# Designing a minibinder for phosphinothricin N-acetyltransferase

The target is phosphinothricin N-acetyltransferase from Ligilactobacillus pobuzihii.

Target sequence: MDIKFEFAQKSDLPKIVEIYNQTIKLKTVTADTQPVTVADRKSWFEEYNQNSYPLWTIKKDNIIIGWVGLEPFYGRAAYSQTAEISLYIDENYRGHHLGTKTLNFVKSQLKYIGIKNIVAFIFKQNPASLALFEKQNFNRWGFLPQVAQIDNNYLDLVIMGQHFDTD

The binder is a helical protein of 82 residues.

Starting design: GLTPAERTLERVREFKKAFRDLMPPKEDTPERRAKIEKALAAAEKLSPKVAEALRRFVESGKPKDARKVEKALFEVKDKARR

A model of the two together, with the target as the first chain:
């Protein structure tokens, strides 16, 4: 599958939100339990920038089929070299190794943005995402048992992390 | 009216928009110069440290200097939260 990675533009936000909302019904991917709107996500979109905390669309034939973003981890000055990653693939395009291709792309970009560490927050009950990140040499840096509740189910948070040499 | 902390966080948001729109220092065009001036003006409303970090990033184009802009922004946000 031939895909391109492009910086997200404000006009992409409706599709980004659409893809994100596909995961809410799974109850194991995102902490949100209700669909978000484009309006809800305007300030979230503004937190990204091309120089430091990029948000990329994943495109096939100019159609957005996923997105990946690097955002501040914890948002304090001491953590400025560490980013949290979010990666979402349109449900109709899953099973095409897009997660692997996307993580390889993100790793190739780290030298241009000066990030030295990436963390991913993944529910233990999402084994597909855990397997992807493990195959990509992320390690289990932390485990927070039962810190989330969706409906009547408690979920555990796994913190997957990797160090990079981006000097 | 807004509290001092709320005014500071609003100024951080405005600076982030200007910083986000700032093109990498690849071409010296009037449009890019205008974007740089807008970002510097917004940075000076926040603090001398943010403005200085941004000037260094604009001159160097290096990722390390972009990180220093982000670090200075987090310091402003940290102070506003106290």
């Amino acid at each position: 599958m031939d895909i391109k990675f492009e910086f997200a533009q404000k006009s992409d936000l409706p599709k980004i939100v659409e893809i994100y909302n596909q995961t809410i019904k799974l109850k194991t991917v995102t902490a949100d339990t209700q669909p978000v709107t484009v309006a809800d996500r305007k300030s979230w979109f503004e937190e990204y920038n091309q120089n430091s905390y990029p948000l990329w669309t994943i495109k096939k034939d100019n159609i957005i089929i996923g997105w990946v973003g690097l955002e501040p981890f914890y948002g304090r000055a001491a953590y400025s070299q560490t980013a949290e990653i979010s990666l979402y693939i349109d449900e109709n395009y899953r099973g095409h190794h897009l997660g692997t291709k996307t993580l390889n792309f993100v790793k190739s970009q780290l030298k241009y943005i000066g990030i030295k560490n990436i963390v991913a927050f993944i529910f233990k009950q999402n084994p597909a995402s855990l397997a992807l990140f493990e195959k990509q040499n992320f390690n289990r840096w932390g485990f927070l048992p039962q810190v989330a509740q969706i409906d009547n189910n408690y979920l555990d948070l796994v913190i997957m992390g990797q160090h990079f040499d981006t000097d | 009216g807004l509290t001092p902390a709320e005014r500071t966080l609003e100024r951080v948001r405005e600076f982030k928009k200007a910083f986000r729109d700032l093109m990498p220092p690849k071409e010296d065009t009037p449009e890019r110069r205008a974007k740089i001036e807008k970002a510097l003006a917004a940075a000076e409303k926040l603090s001398p440290k943010v403005a200085e970090a941004l000037r260094r990033f604009v001159e160097s184009g290096k990722p390390k200097d972009a990180r220093k802009v982000e670090k200075a922004l987090f310091e402003v946000k940290d102070k506003a939260r106290r």

The site on the target consists mostly of loops, spanning Y48 to Y53 and G75 to Q81, together with helix residues F45 to E47 and the stretch from K111 to I115. All structures and binding outcomes here are computational estimates, and none has been measured. Each round changes the running best, initially the starting design, and is compared with it.

## Round 1: L22T

L22T leaves predicted binding about the same. The binder's loop leucine only grazes target N51, whereas threonine hydrogen bonds to it. The extra bond brings no evident benefit, and the starting design stays.

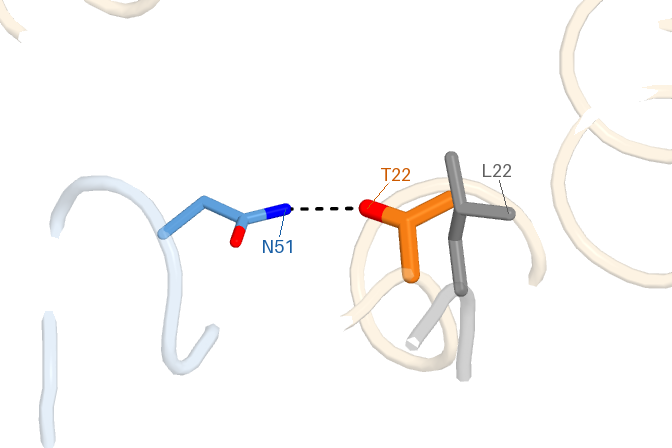
L22T beside target N51, with the old side chain gray, the new one orange and target residues blue. Each close-up shows one of several predicted models, with close polar atoms joined by dashes; the description keeps to bonds found in a majority of the models.

## Round 2: F19Y

F19Y is predicted to strengthen binding and becomes the running best. In the binder's first helix, phenylalanine packs against target N49. Tyrosine keeps that contact and adds packing and a backbone hydrogen bond with N51, although binder E70 loses its bond to target S52. A more polar ring plausibly suits this asparagine-rich loop.

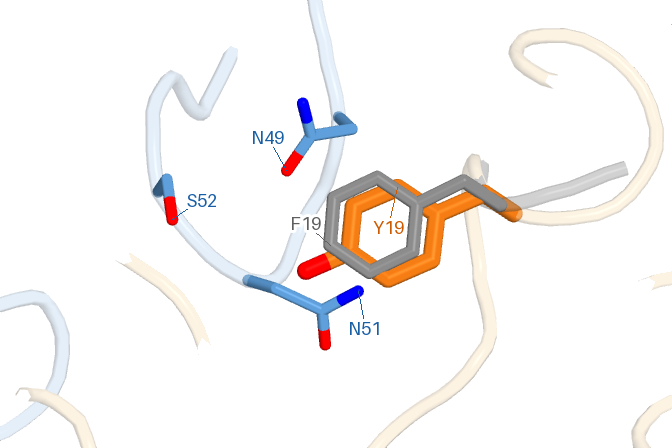
F19Y with target N49, N51 and S52.

## Round 3: K16N + M23L

K16N + M23L gives a predicted loss and is dropped. Binder K16, in the first helix, forms a salt bridge with target E47, which the shorter, neutral asparagine cannot replace. In the binder's loop, leucine gives up methionine's packing on target Q50. Binder E70 regains its bond to target S52, but that evidently does not compensate.

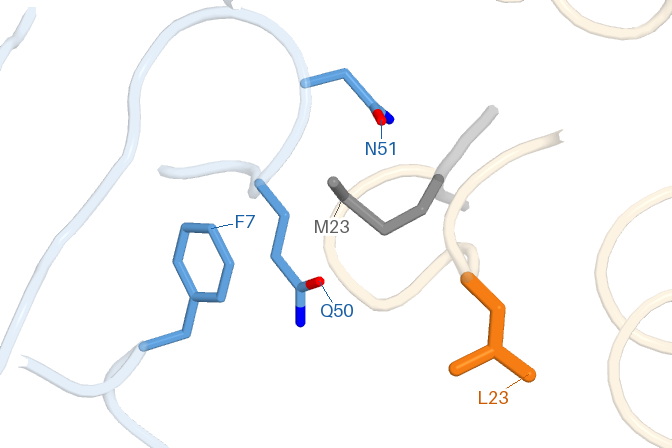
M23L near target F7, Q50 and N51.

## Round 4: R20M + M23L

R20M + M23L is expected to reduce affinity sharply, so it is discarded. Binder R20 reaches from the first helix to hydrogen bond with the backbone of target F45 and Y48, which a methionine side chain cannot do. That is a likely cause, but M23L is also present, and the variant cannot be placed reliably on the target.

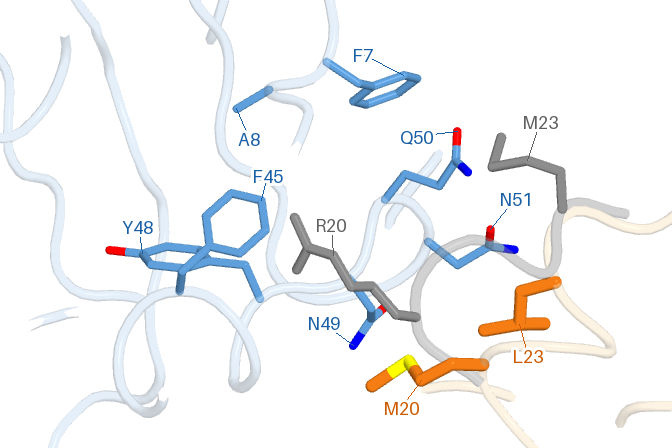
R20M + M23L with target F7, A8, F45 and Y48 to N51.

## Round 5: Y19L + F57Y + R67S

Y19L + F57Y + R67S is predicted to bind far worse and is not kept. Its binding position is uncertain, leaving only the old contacts as a guide. Binder Y19 and the third helix's F57 both rest on target N51. Binder R67, in the fourth helix, hydrogen bonds to target S52, Y53, S80 and I113, a network serine is probably too short to span.

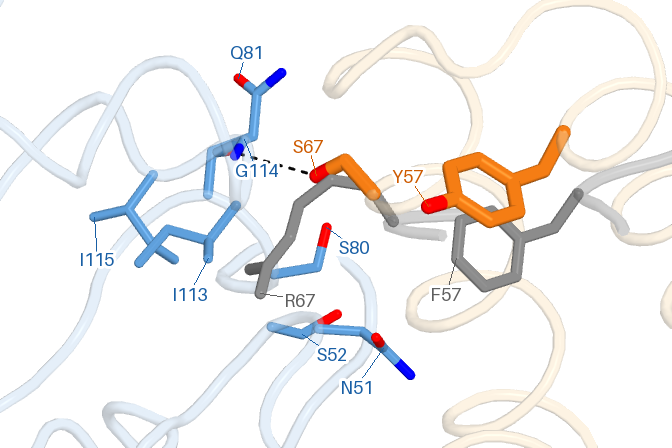
R67S + F57Y with target N51, S52, S80, Q81 and I113 to I115.

## Round 6: K16F + D21E + E70Q

K16F + D21E + E70Q brings a large predicted loss, with no dependable model of the complex. Phenylalanine cannot form binder K16's salt bridge, and glutamine removes the charge from binder E70, which hydrogen bonds to target N49. D21E lengthens a loop residue lying against target Q50. Their effects cannot be separated, and none is kept.

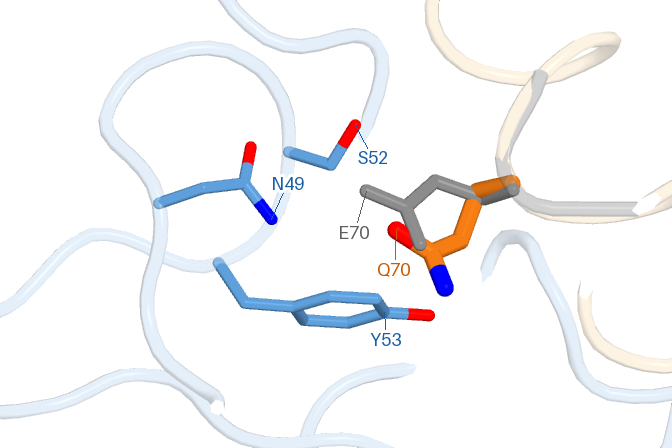
E70Q with target N49, S52 and Y53.

## Round 7: L22T + R67H + K71R

L22T + R67H + K71R is expected to enhance affinity greatly, and all three changes enter the running best. Binder H67 gives up arginine's hydrogen bonds to target S52 and Y53 but still packs on both. It retains the bonds to the backbone of S80 and I113, adds one to G114 and touches Q81. A compact ring able to hydrogen bond may fit well among these backbone groups.

On the same helix, binder R71 adds a bond to the backbone of target A77, where lysine only packed. Binder T22 and Y19 hydrogen bond to target N51, and binder D21 to target Q50. L22T was neutral in round 1, which points toward the helix changes, though neither is tested alone.

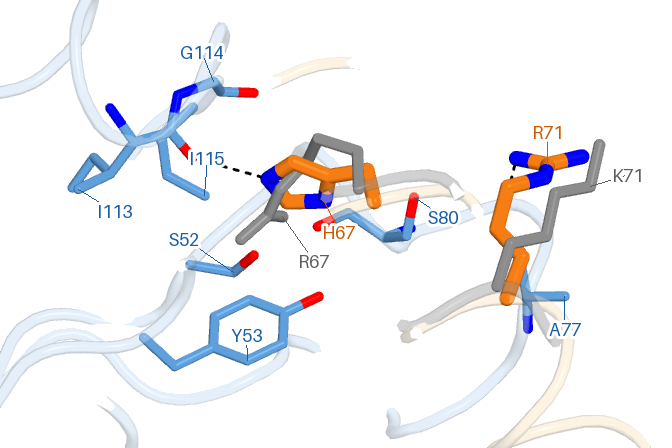
R67H + K71R with target S52, Y53, A77, S80 and I113 to I115.

## Round 8: R20K + E70D

R20K + E70D is predicted to weaken binding and is set aside. Binder K20 preserves arginine's bonds to the backbone of target F45 and Y48 but no longer packs on N49. The shorter binder D70 hydrogen bonds to target S52 in place of N49. Both changes thus withdraw contact from N49, which may explain the result.

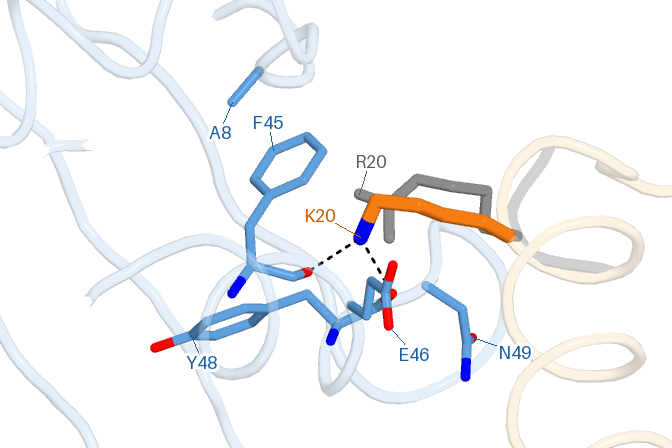
R20K with target A8, F45, E46, Y48 and N49.

## Round 9: E70N

E70N alone produces a predicted loss, so glutamate stays. Like aspartate, asparagine bonds to target S52 instead of N49, and both it and binder H67 stop packing on S52. Since the charged and neutral short side chains rearrange alike, glutamate's reach appears to matter.

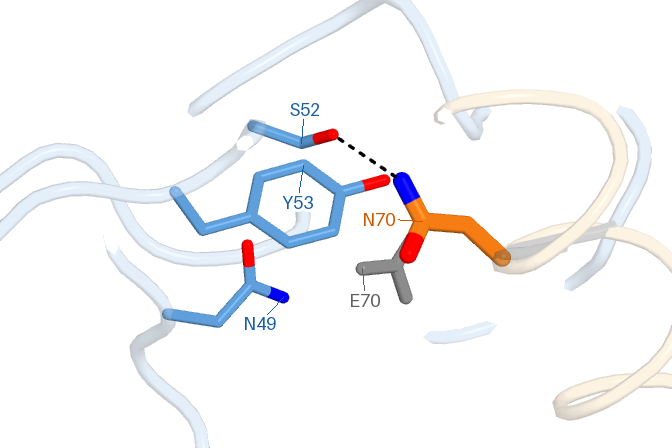
E70N with target N49, S52 and Y53.

## Round 10: P63H + H67Y + E75R

P63H + H67Y + E75R is predicted to weaken binding severely and is dropped. All three lie in the binder's fourth helix, where P63 sits against target Y112 and I113 and E75 only brushes A77. Larger rings at 63 and 67 may crowd the interface and disrupt H67's hydrogen bonds, but no trustworthy pose is available to check this.

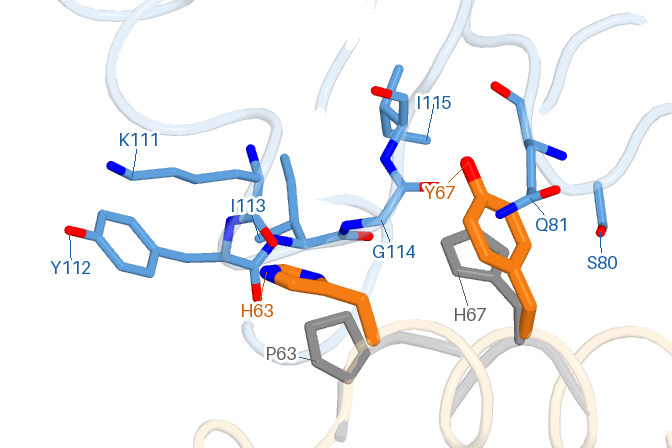
H67Y + P63H laid onto the earlier design's pose, with target S80, Q81 and K111 to I115.

## Round 11: M23S + R32M

M23S + R32M yields a predicted gain and becomes the running best. Serine makes only light contact with target Q50 and N51, where methionine packed, and binder D21 loses its bond and packing with Q50. Position 32, in the binder's second helix, has no lasting target contact before or after. The contacts do not explain this gain.

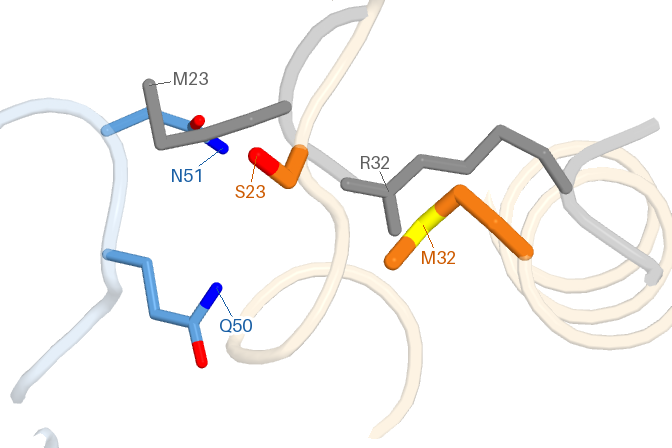
M23S + R32M with target Q50 and N51.

## Round 12: F57A + E75N

F57A + E75N is expected to reduce affinity and is not carried forward. Alanine removes the binder ring lying against target N51, and binder K16 stops packing on target E47. Position 75 remains in marginal contact with target A77, making the lost ring the likelier cause.

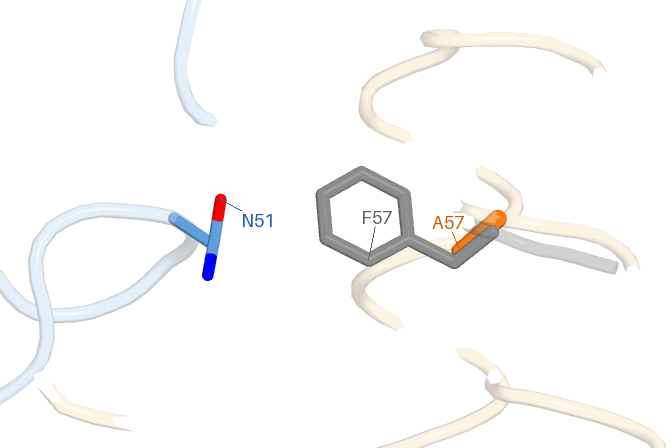
F57A beside target N51.

## Round 13: R20W + P63F

R20W + P63F results in a large predicted loss and is discarded. In the running best, binder R20 bonds to the backbone of target A8 and Y48 and packs on F45, Y48 and N49. Rigid tryptophan is unlikely to reproduce that, while phenylalanine adds bulk near target Y112 and I113. Without a reliable pose, either could be responsible.

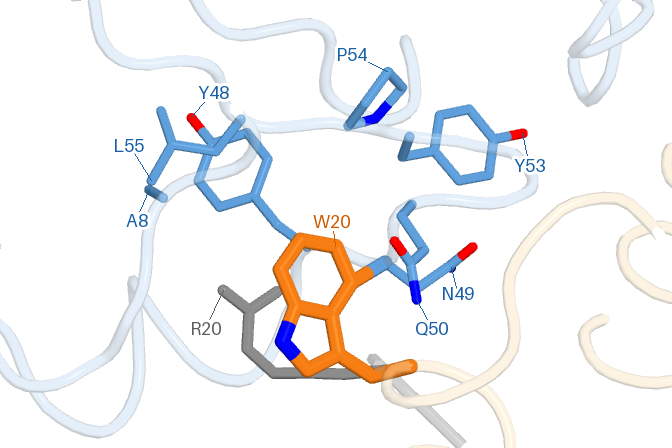
R20W with target A8, Y48 to Q50 and Y53 to L55.

## Round 14: F74L + E75Y

F74L + E75Y is predicted to bind worse, leaving the running best unchanged. Binder F74, in the fourth helix, covers target P72, G75, R76, A77 and S80, while leucine reaches only G75 and R76. Binder Y75 makes no consistent contact. Binder R71 gains a bond to target S80, but the salt bridge from binder D78 to target R76 disappears, as does binder K16's packing on target E47. This patch seems to need a broad ring.

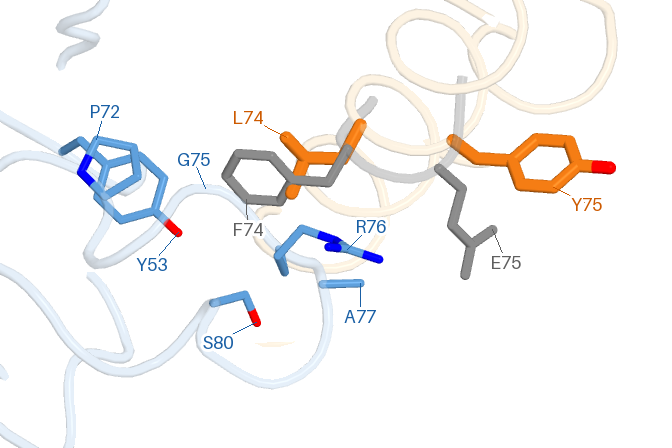
F74L + E75Y with target Y53, P72, G75 to A77 and S80.

## Round 15: D21E + S23M

D21E + S23M is predicted to weaken binding, and neither change is kept. In the binder's loop, glutamate packs on target Q50, which aspartate only grazed, and methionine lightly touches F7, Q50 and N51. The contacts offer no clear reason, though the result agrees with round 11 in favoring the design with serine at 23.

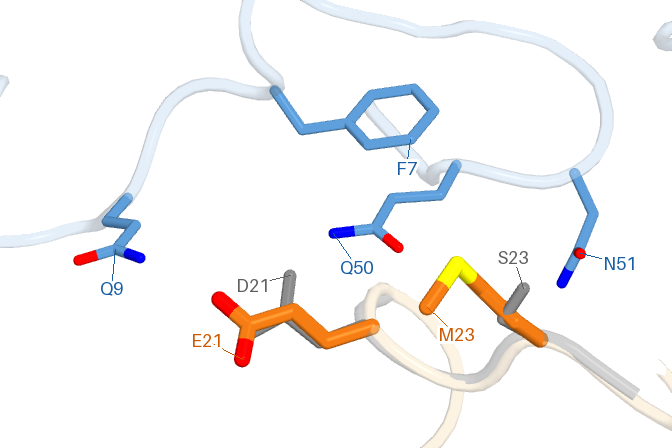
S23M + D21E with target F7, Q9, Q50 and N51.

## Round 16: Y19L + R20E

Y19L + R20E is expected to reduce affinity greatly, and the variant finds no well-defined pose. Leucine lacks the ring and hydroxyl that binder Y19 presents to target N49 and N51. Glutamate at 20 puts a negative charge where arginine donates hydrogen bonds to the target's backbone oxygens, a probable mismatch. Both are dropped.

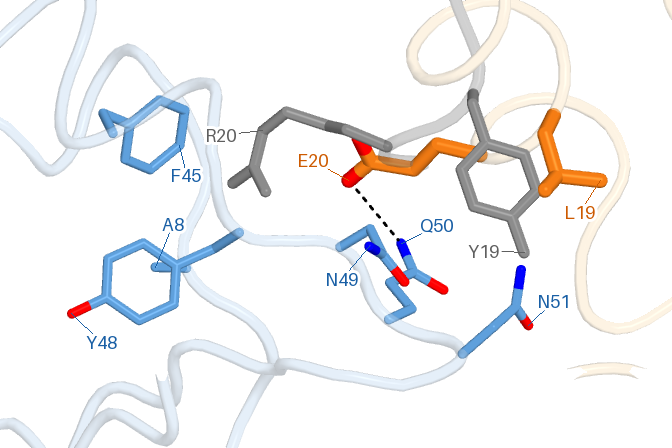
R20E + Y19L with target A8, F45 and Y48 to N51.

## The resulting design

The best design overall comes from round 11 and carries F19Y + L22T + M23S + R32M + R67H + K71R. It is predicted to bind far better than the start, with a confidently modelled interface.

Final design: GLTPAERTLERVREFKKAYRDTSPPKEDTPEMRAKIEKALAAAEKLSPKVAEALRRFVESGKPKDAHKVERALFEVKDKARR

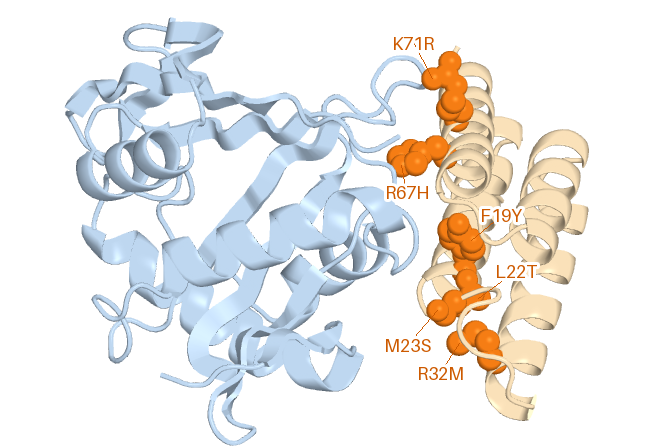
The whole final complex, with the target pale blue, the binder pale orange and side chains that differ from the start as orange spheres.

## What the target wants from a binder

The predictions favor hydrogen bonds to the target's loops, supported by aromatic packing. Around target Y48 to N51, that means arginine at binder position 20, tyrosine at 19, phenylalanine at 57 and the long glutamate at 70. On the binder's fourth helix, the favored set is histidine at 67 for the backbone of target S80, I113 and G114, arginine at 71 for A77, and a broad ring at 74 for the P72 to S80 patch. Binder K16 and D78 supply salt bridges to target E47 and R76.

The predictions argue against shortening binder position 70 and, less directly, against replacing R20, shrinking the rings at 19, 57 or 74, or adding bulk at P63. Those latter lessons come from combined changes and are less certain. Extra contact from binder loop positions 21 to 23 does not by itself promise better predicted binding.